# Binding a helical face of a PIN domain-containing protein

How can a small protein grip a surface where greasy side chains lie among charged ones? It has to shield the first kind from water while leaving the second wet or paired. This site on a PIN domain-containing protein from Pseudomonadota posed that problem for a 91-residue minibinder.

Target sequence: MGATRGMNRPRIVLDTNVLLSALLFQSGAVAWLRGSWQSGAFTPLISHDTAAELLRVLTYPKFRLSEDERQAVLADYLPWCETVIIPNPPPTIPQCRDAFDHPFLELAIAGRADALVTGDRDLLALTQEFPVPIVTPAQAGDMLGR

Starting binder: MTEEEREELINLLVDILIELQLKVQYLKEEAERYDRLLKAHIENIPKIVDAMEKEGADNIKEFIIKYLKEKAGDDEVLKELVEFAERVLYR

Folding the sequences together gives this model.
């Protein structure tokens, strides 16, 4: 659909916190992301490990959403994603403090992402040594012409 | 449920999810591929008919293929349409 018409939709990796904020808060600073991926303004990318993290967070026992609400949140995101298989061995990434960030960095390279969107200062600090721009949600909005 | 059971459950559910996502993605890509061929062919139908009315040909299948080959040039979609048309016409 996208690429077949000579139009290149931006390919974007969303970290779990940005994603959850967009899915759970209708009027927050990142709420525009949901409408944007559903309208095809960009293609969100997902891998096995980033999908596992999303499910892990959504099913944490103290999370406030009901099971029906969790299903609705996933249904508003997963069908719009492009799935990327991470090669074995995975792409080389810069050293980062938190190993839980590795899957997002690997996905950004393996998926040939145009951006990785995060509010995490440790990830943002890597942008100068990472081949994919690591940007805040506000910067991603600027990139998409918001 | 133990923490170990939770992690295993999540990973198994993701295994199923990823396989389904990849299947859907593959089928969508295939559908897009054939949609491009279909649209290209439809665009050329009246042009081929007009060309045949003007030129005539003893071998109509060869006329169609020759027309599409000449039209294709460097166009990757039309090149693929030629290959598809050959498979259909010369089964």
């Amino acid at each position: 659909m996208g690429a077949t018409r000579g139009m290149n939709r931006p390919r974007i990796v969303l970290d779990t916190n940005v994603l959850l904020s967009a899915l759970l808060f209708q009027s927050g600073a990142v709420a525009w992301l949901r409408g944007s991926w559903q309208s095809g303004a960009f293609t969100p990318l997902i891998s096995h490990d980033t999908a596992a993290e999303l499910l892990r967070v959504l099913t944490y026992p103290k999370f406030r959403l009901s099971e029906d609400e969790r299903q609705a949140v996933l249904a508003d995101y997963l069908p719009w994603c492009e799935t990327v298989i991470i090669p074995n061995p995975p792409p080389t990434i810069p050293q980062c403090r938190d190993a839980f960030d590795h899957p997002f960095l690997e996905l950004a390279i393996a998926g040939r992402a145009d951006a990785l969107v995060t509010g995490d200062r440790d990830l943002l600090a890597l942008t100068q040594e990472f081949p994919v721009p690591i940007v805040t949600p506000a910067q991603a909005g600027d990139m998409l012409g918001r | 449920m133990t923490e170990e059971e939770r992690e295993e459950l999540i990973n198994l559910l993701v295994d199923i999810l990823i396989e389904l996502q990849l299947k859907v993605q593959y089928l969508k890509e295939e559908a897009e591929r054939y949609d491009r061929l279909l649209k290209a062919h439809i665009e050329n139908i009246p042009k081929i008919v007009d060309a045949m009315e003007k030129e005539g040909a003893d071998n109509i299948k060869e006329f169609i293929i020759k027309y599409l080959k000449e039209k294709a040039g460097d166009d990757e979609v039309l090149k693929e349409l030629v290959e598809f048309a050959e498979r259909v016409l010369y089964r």

Every structure and every effect on binding here came from computation, not experiment.

At the start, the binder's first helix lay along the site. Its I10, V14, L17, I18 and L22 covered a strip that included target A51, A52, L78, T83 and I85. Binder E7 formed a salt bridge with target R56, while binder R6, D15, Q21 and Q25 supplied hydrogen bonds. Each round edited the running best, initially this design.

## The first helix and the target's backbone

There was reason to expect that D15→L with Q21→V, in round 1, made binding much weaker. Binder D15 had hydrogen-bonded to target H48, and binder Q21 to the backbone of target L78. Neither hydrocarbon replacement could do so. The variant could not be placed reliably on the target, leaving its new contacts unknown.

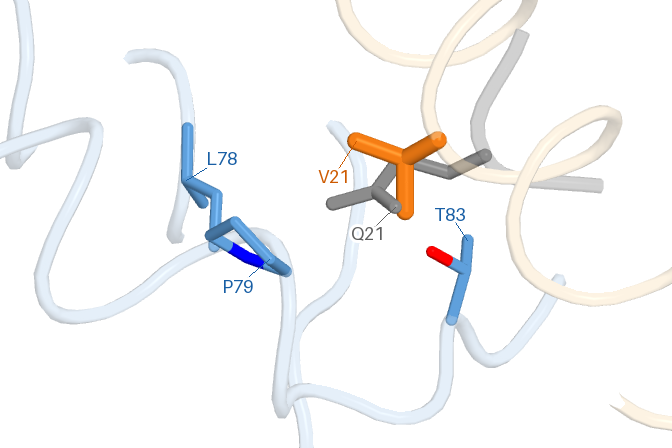
Q21→V near target L78, P79 and T83, with the old side chain gray, the new one orange and the target's residues blue. Throughout, dashed lines are the polar contacts of just the one model drawn; the text counts only contacts that most of the models share.

For E7→D with Q25→Y, in round 2, the predicted verdict was unfavorable, and the pose uncertain. Aspartate kept the charge but may have fallen short of target R56, while tyrosine removed the amide that had bonded to the backbone of target T83.

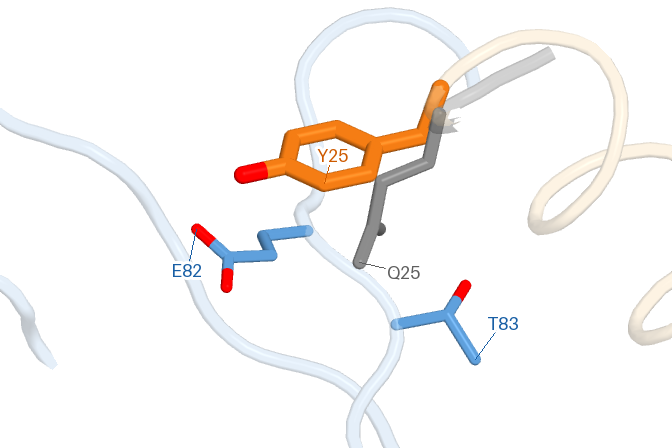
Q25→Y beside target E82 and T83.

Round 3's variant, with L17→Q, L22→V, E32→F and R36→A, was predicted to bind far less strongly. No dependable pose emerged. A polar group facing target L78 and a shorter one facing target T83 and I85 plausibly eroded the packing, though the other two edits, outside the contact surface, could have contributed.

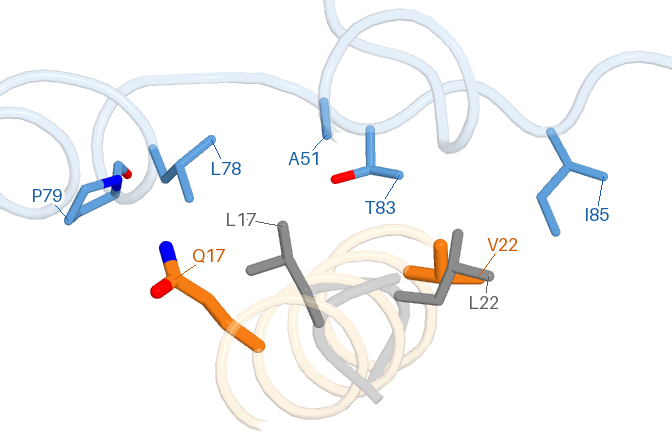
L22→V and L17→Q near target L78, T83 and I85.

In round 4, N11→Q with Q21→M was computed to perform better than the running best, and both edits were carried forward. Binder Q11 grazed target H48 and A52, as asparagine had, and now R56 too. Binder M21 traded the backbone hydrogen bond for packing against target L78. Flexible, nonpolar methionine suits a leucine neighbor, but neither edit was tested alone.

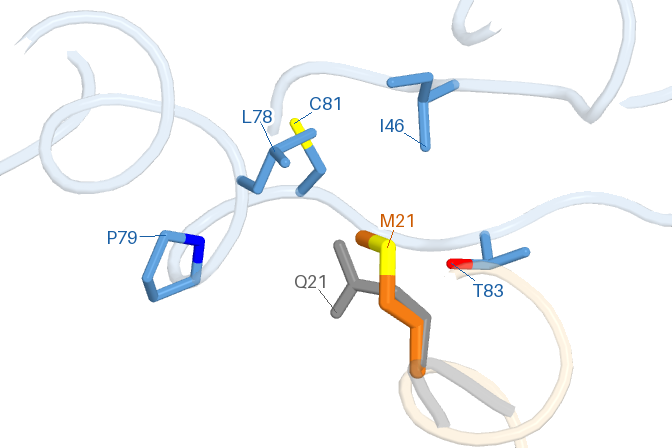
Q21→M among target L78, P79, C81 and T83.

## Along the nonpolar strip

Round 5 brought E7→H, I10→G, L13→T and L22→K, and the modelled hold was far looser. The pose was unresolved. Possible costs included losing the salt bridge to target R56, stripping the side chain that covered target A52, L55 and R56, and putting a charge beside target I85.

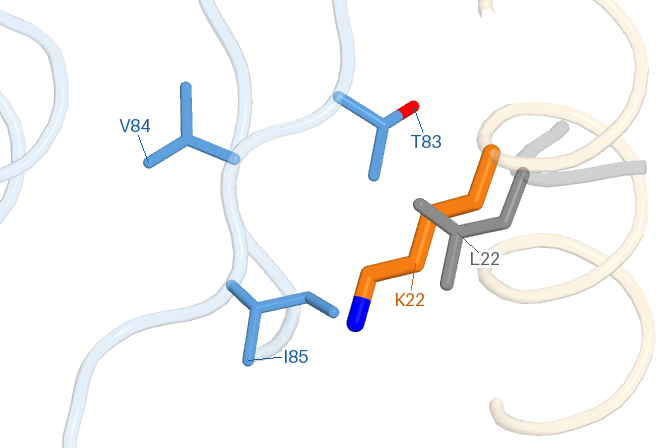
L22→K overlaid on the earlier pose, near target T83, V84 and I85.

With D15→L and I18→V, in round 6, affinity was expected to fall steeply, and no clear placement was found. Both original residues had met target H48, the aspartate by a hydrogen bond and the isoleucine by packing that extended to target T83. Leucine at binder position 15 had now failed twice, though never alone.

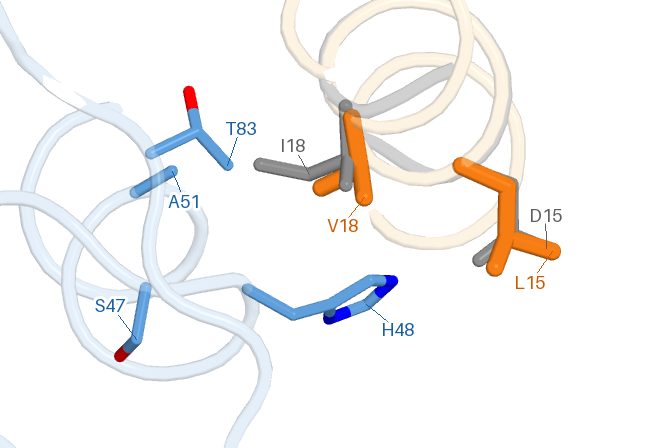
I18→V and D15→L overlaid on the earlier pose, near target H48 and T83.

## The second helix

There was reason to expect that E43→S with P46→I, in round 7, made binding much weaker. Neither original residue had steadily touched the target, and the variant's pose was unreliable, so contacts did not explain the loss.

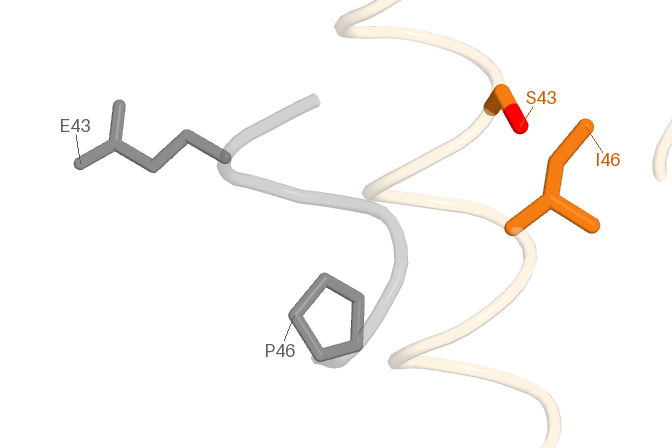
E43→S and P46→I overlaid on the earlier pose, with no target residue close enough to draw.

## Around the target's alanines and neighboring loop

For V14→L with L22→E, in round 8, the computed verdict was strongly unfavorable. Binder V14 had nestled against target H48, A51 and A52, where leucine may have been too large. Glutamate would also pay to shed water beside target I85. Without a trustworthy pose, both remained inferences.

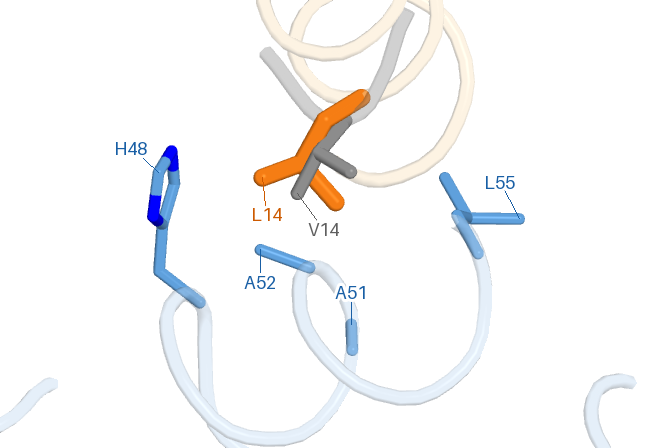
V14→L among target H48, A51, A52 and L55.

Round 9's variant, with L17→A and L22→F, was predicted to bind far less strongly. Its placement was unclear, but alanine probably left target L78 uncovered, and a rigid ring may have fitted target T83 and I85 less well than leucine.

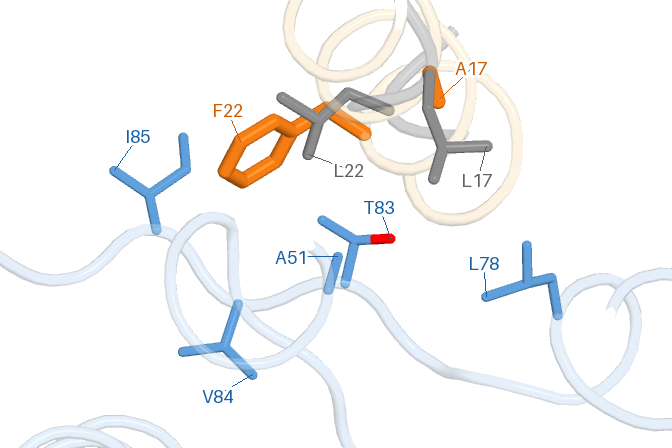
L22→F and L17→A overlaid on the earlier pose, near target L78, T83 and I85.

In round 10, Q11→F with L13→E was modelled to perform far worse than the running best, with no settled pose. Both original residues had only brushed the target. Perhaps the ring crowded target H48, or the new charge was unwelcome near target L55.

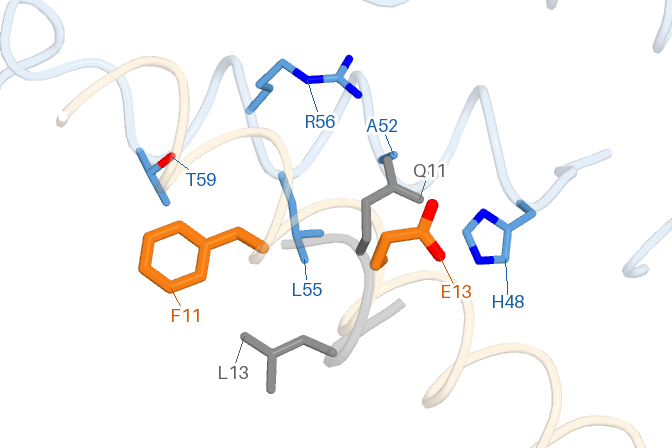
Q11→F and L13→E overlaid on the earlier pose, near target H48, A52 and L55.

Round 11 brought R6→D and V14→Y, and the predicted hold was far looser. The pose was doubtful. Aspartate could not donate arginine's hydrogen bond to the backbone of target T59, and tyrosine probably overfilled the space beside target A51 and A52.

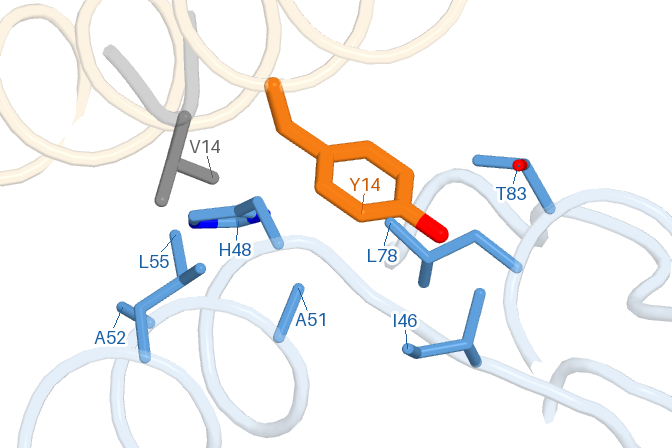
V14→Y among target H48, A51, A52 and L55.

With R6→W, E7→Q, L13→A and L22→Y, in round 12, affinity was expected to drop sharply. No reliable complex resulted. The edits put the bond to target T59, the salt bridge to target R56 and the packing at target I85 at risk together, so blame could not be assigned.

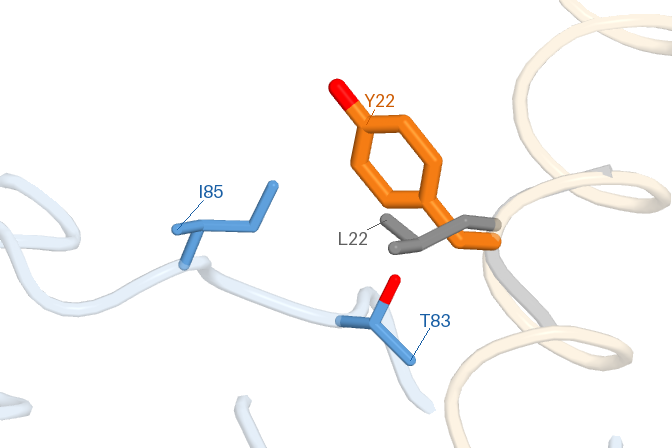
L22→Y beside target T83 and I85.

There was reason to expect that D15→Q with M21→W, in round 13, made binding much weaker. The geometry stayed uncertain, but target H48 may have preferred a charged partner, and tryptophan may have been too bulky for methionine's place against target L78.

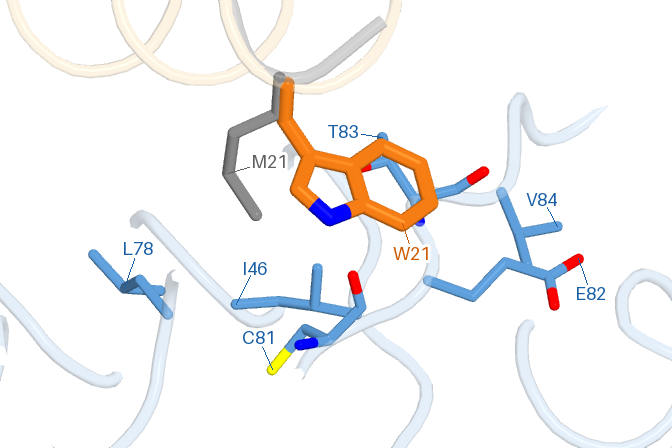
M21→W overlaid on the earlier pose, near target L78, C81 and T83.

## Across both binder helices

For R6→K with D75→S, in round 14, the predicted verdict was strongly unfavorable, and the placement unreliable. Lysine could in principle still bond to target T59, and binder D75 lay in a loop without lasting target contact, so the contacts offered no clear cause.

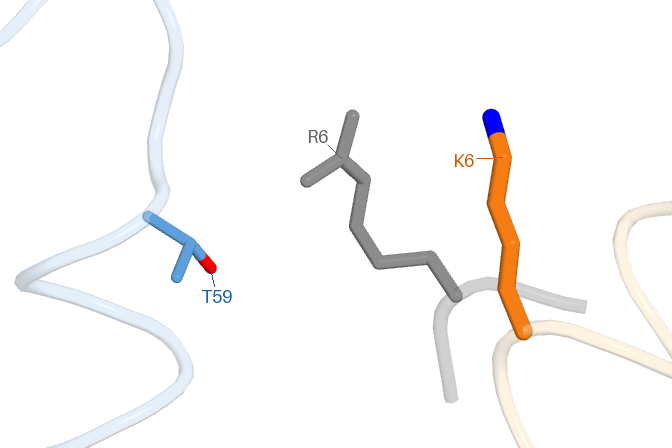
R6→K overlaid on the earlier pose, beside target T59.

Round 15's variant, with V14→L, I18→G, M21→L and E43→D, was predicted to bind far less strongly. It gave no convincing pose. Binder position 14 had again grown, while glycine removed the side chain resting on target H48 and T83 and may have destabilized the helix.

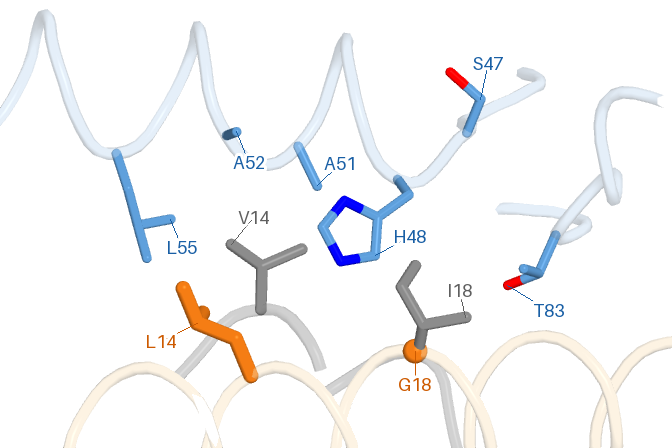
V14→L and I18→G overlaid on the earlier pose, near target H48, A52 and T83.

In round 16, the variant with R6→K, H41→F, E43→S and P46→I was computed to perform far better than the running best, and all four edits were kept. Binder K6 retained the backbone bond to target T59 and added further hydrogen bonding and packing there. Binder positions 43 and 46, previously disengaged, now hydrogen-bonded through their backbones to target Q71, and the new isoleucine lay against target E67, R70, Q71 and L74. Binder I42 also settled onto target L74 and A75, and binder Q25 onto target T83.

Replacing proline frees a backbone NH and can reshape a helix, which may have helped the second helix engage. Yet three of these edits had appeared in the losing variants of rounds 7 and 14, and the fourth, H41→F, made no lasting target contact. It might have altered the binder's internal packing, but the credit belonged to the combination.

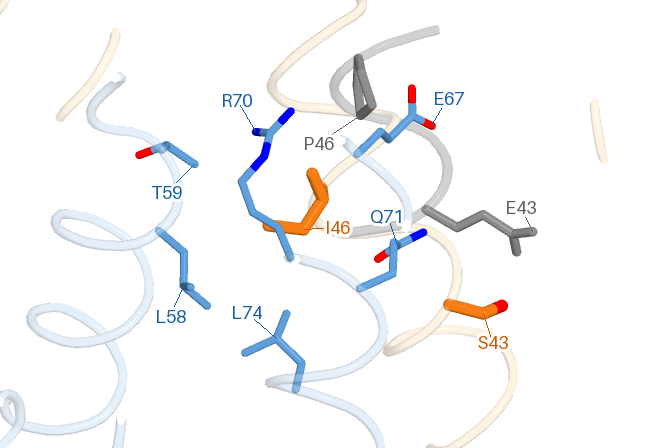
P46→I and E43→S near target E67, R70, Q71 and L74, with the old binder overlaid on the new pose.

Round 17 brought Q11→H and D50→E, and the modelled hold was far looser. Binder H11 pressed against target H48, which glutamine had only skimmed, and binder L13 gained packing with target L55. Binder E50, like aspartate, paired with target R70 while lying near the like charge of target E67. However, binder V14 lost target L55, binder I45 lost target L74, and binder I46 lost its bond to target Q71. A shift in seating may have outweighed the gains.

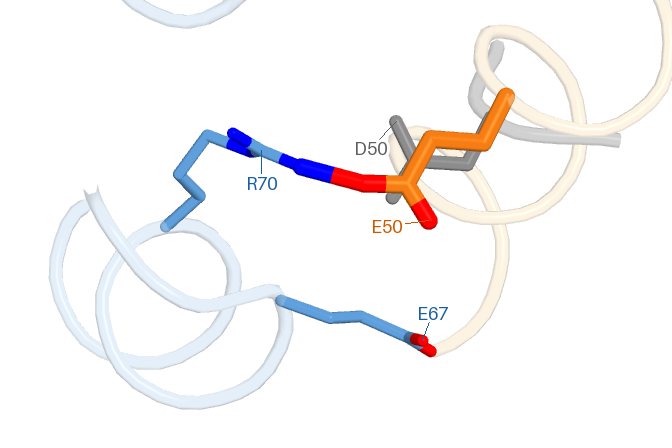
D50→E near target E67 and R70.

With L27→N and N44→Y, in round 18, affinity was expected to rise, and both edits were kept. Binder position 27, in a loop, had no steady target contact before or after, and tyrosine, like asparagine, only grazed target Q71. Binder K39 gained packing against target P79, while binder M21 lost it with target L78. These changes did not clearly explain the gain.

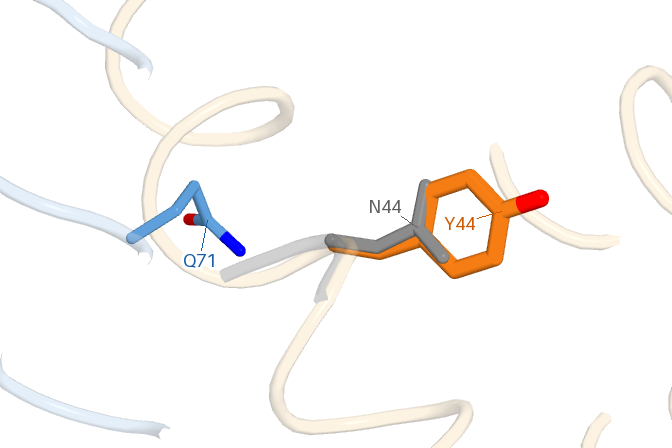
N44→Y beside target Q71.

## The whole interface

The best design came from round 18 and was predicted to bind far better than the start. It carried R6→K, N11→Q, Q21→M, L27→N, H41→F, E43→S, N44→Y and P46→I.

Final binder: MTEEEKEELIQLLVDILIELMLKVQYNKEEAERYDRLLKAFISYIIKIVDAMEKEGADNIKEFIIKYLKEKAGDDEVLKELVEFAERVLYR

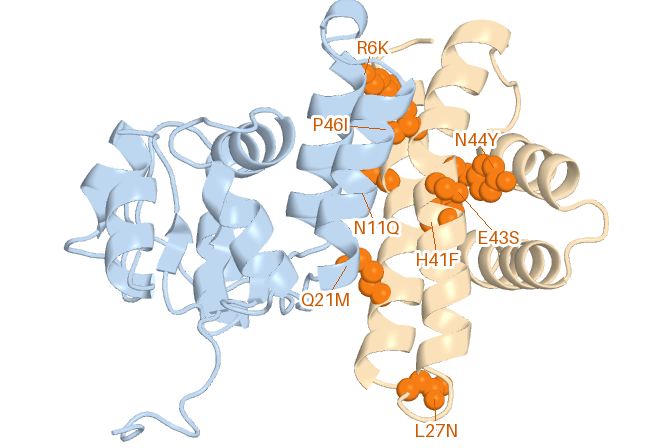
The final complex, with the target pale blue, the binder pale orange and side chains that differ from the start as orange spheres.

The predictions favored two engaged helices. On the first, they favored compact V14 against target A51 and A52, flanked by aliphatic I10, L17, I18 and L22, with flexible M21 at target C81. Polar anchors framed this strip: binder K6 donated to target T59, acidic binder E7 and D15 met target R56 and H48, and binder Q25 bonded to the backbone of target T83.

On the second helix, they favored nonpolar I42, I45 and I46 around target L74, backbone bonds to target Q71, and binder K47 and D50 opposite target E67 and R70.

They disfavored variants that enlarged binder position 14, shrank or charged the aliphatic strip, or replaced the acidic anchors. Because edits always came in groups, these preferences describe combinations, and an edit that failed in one combination could still belong to a better one.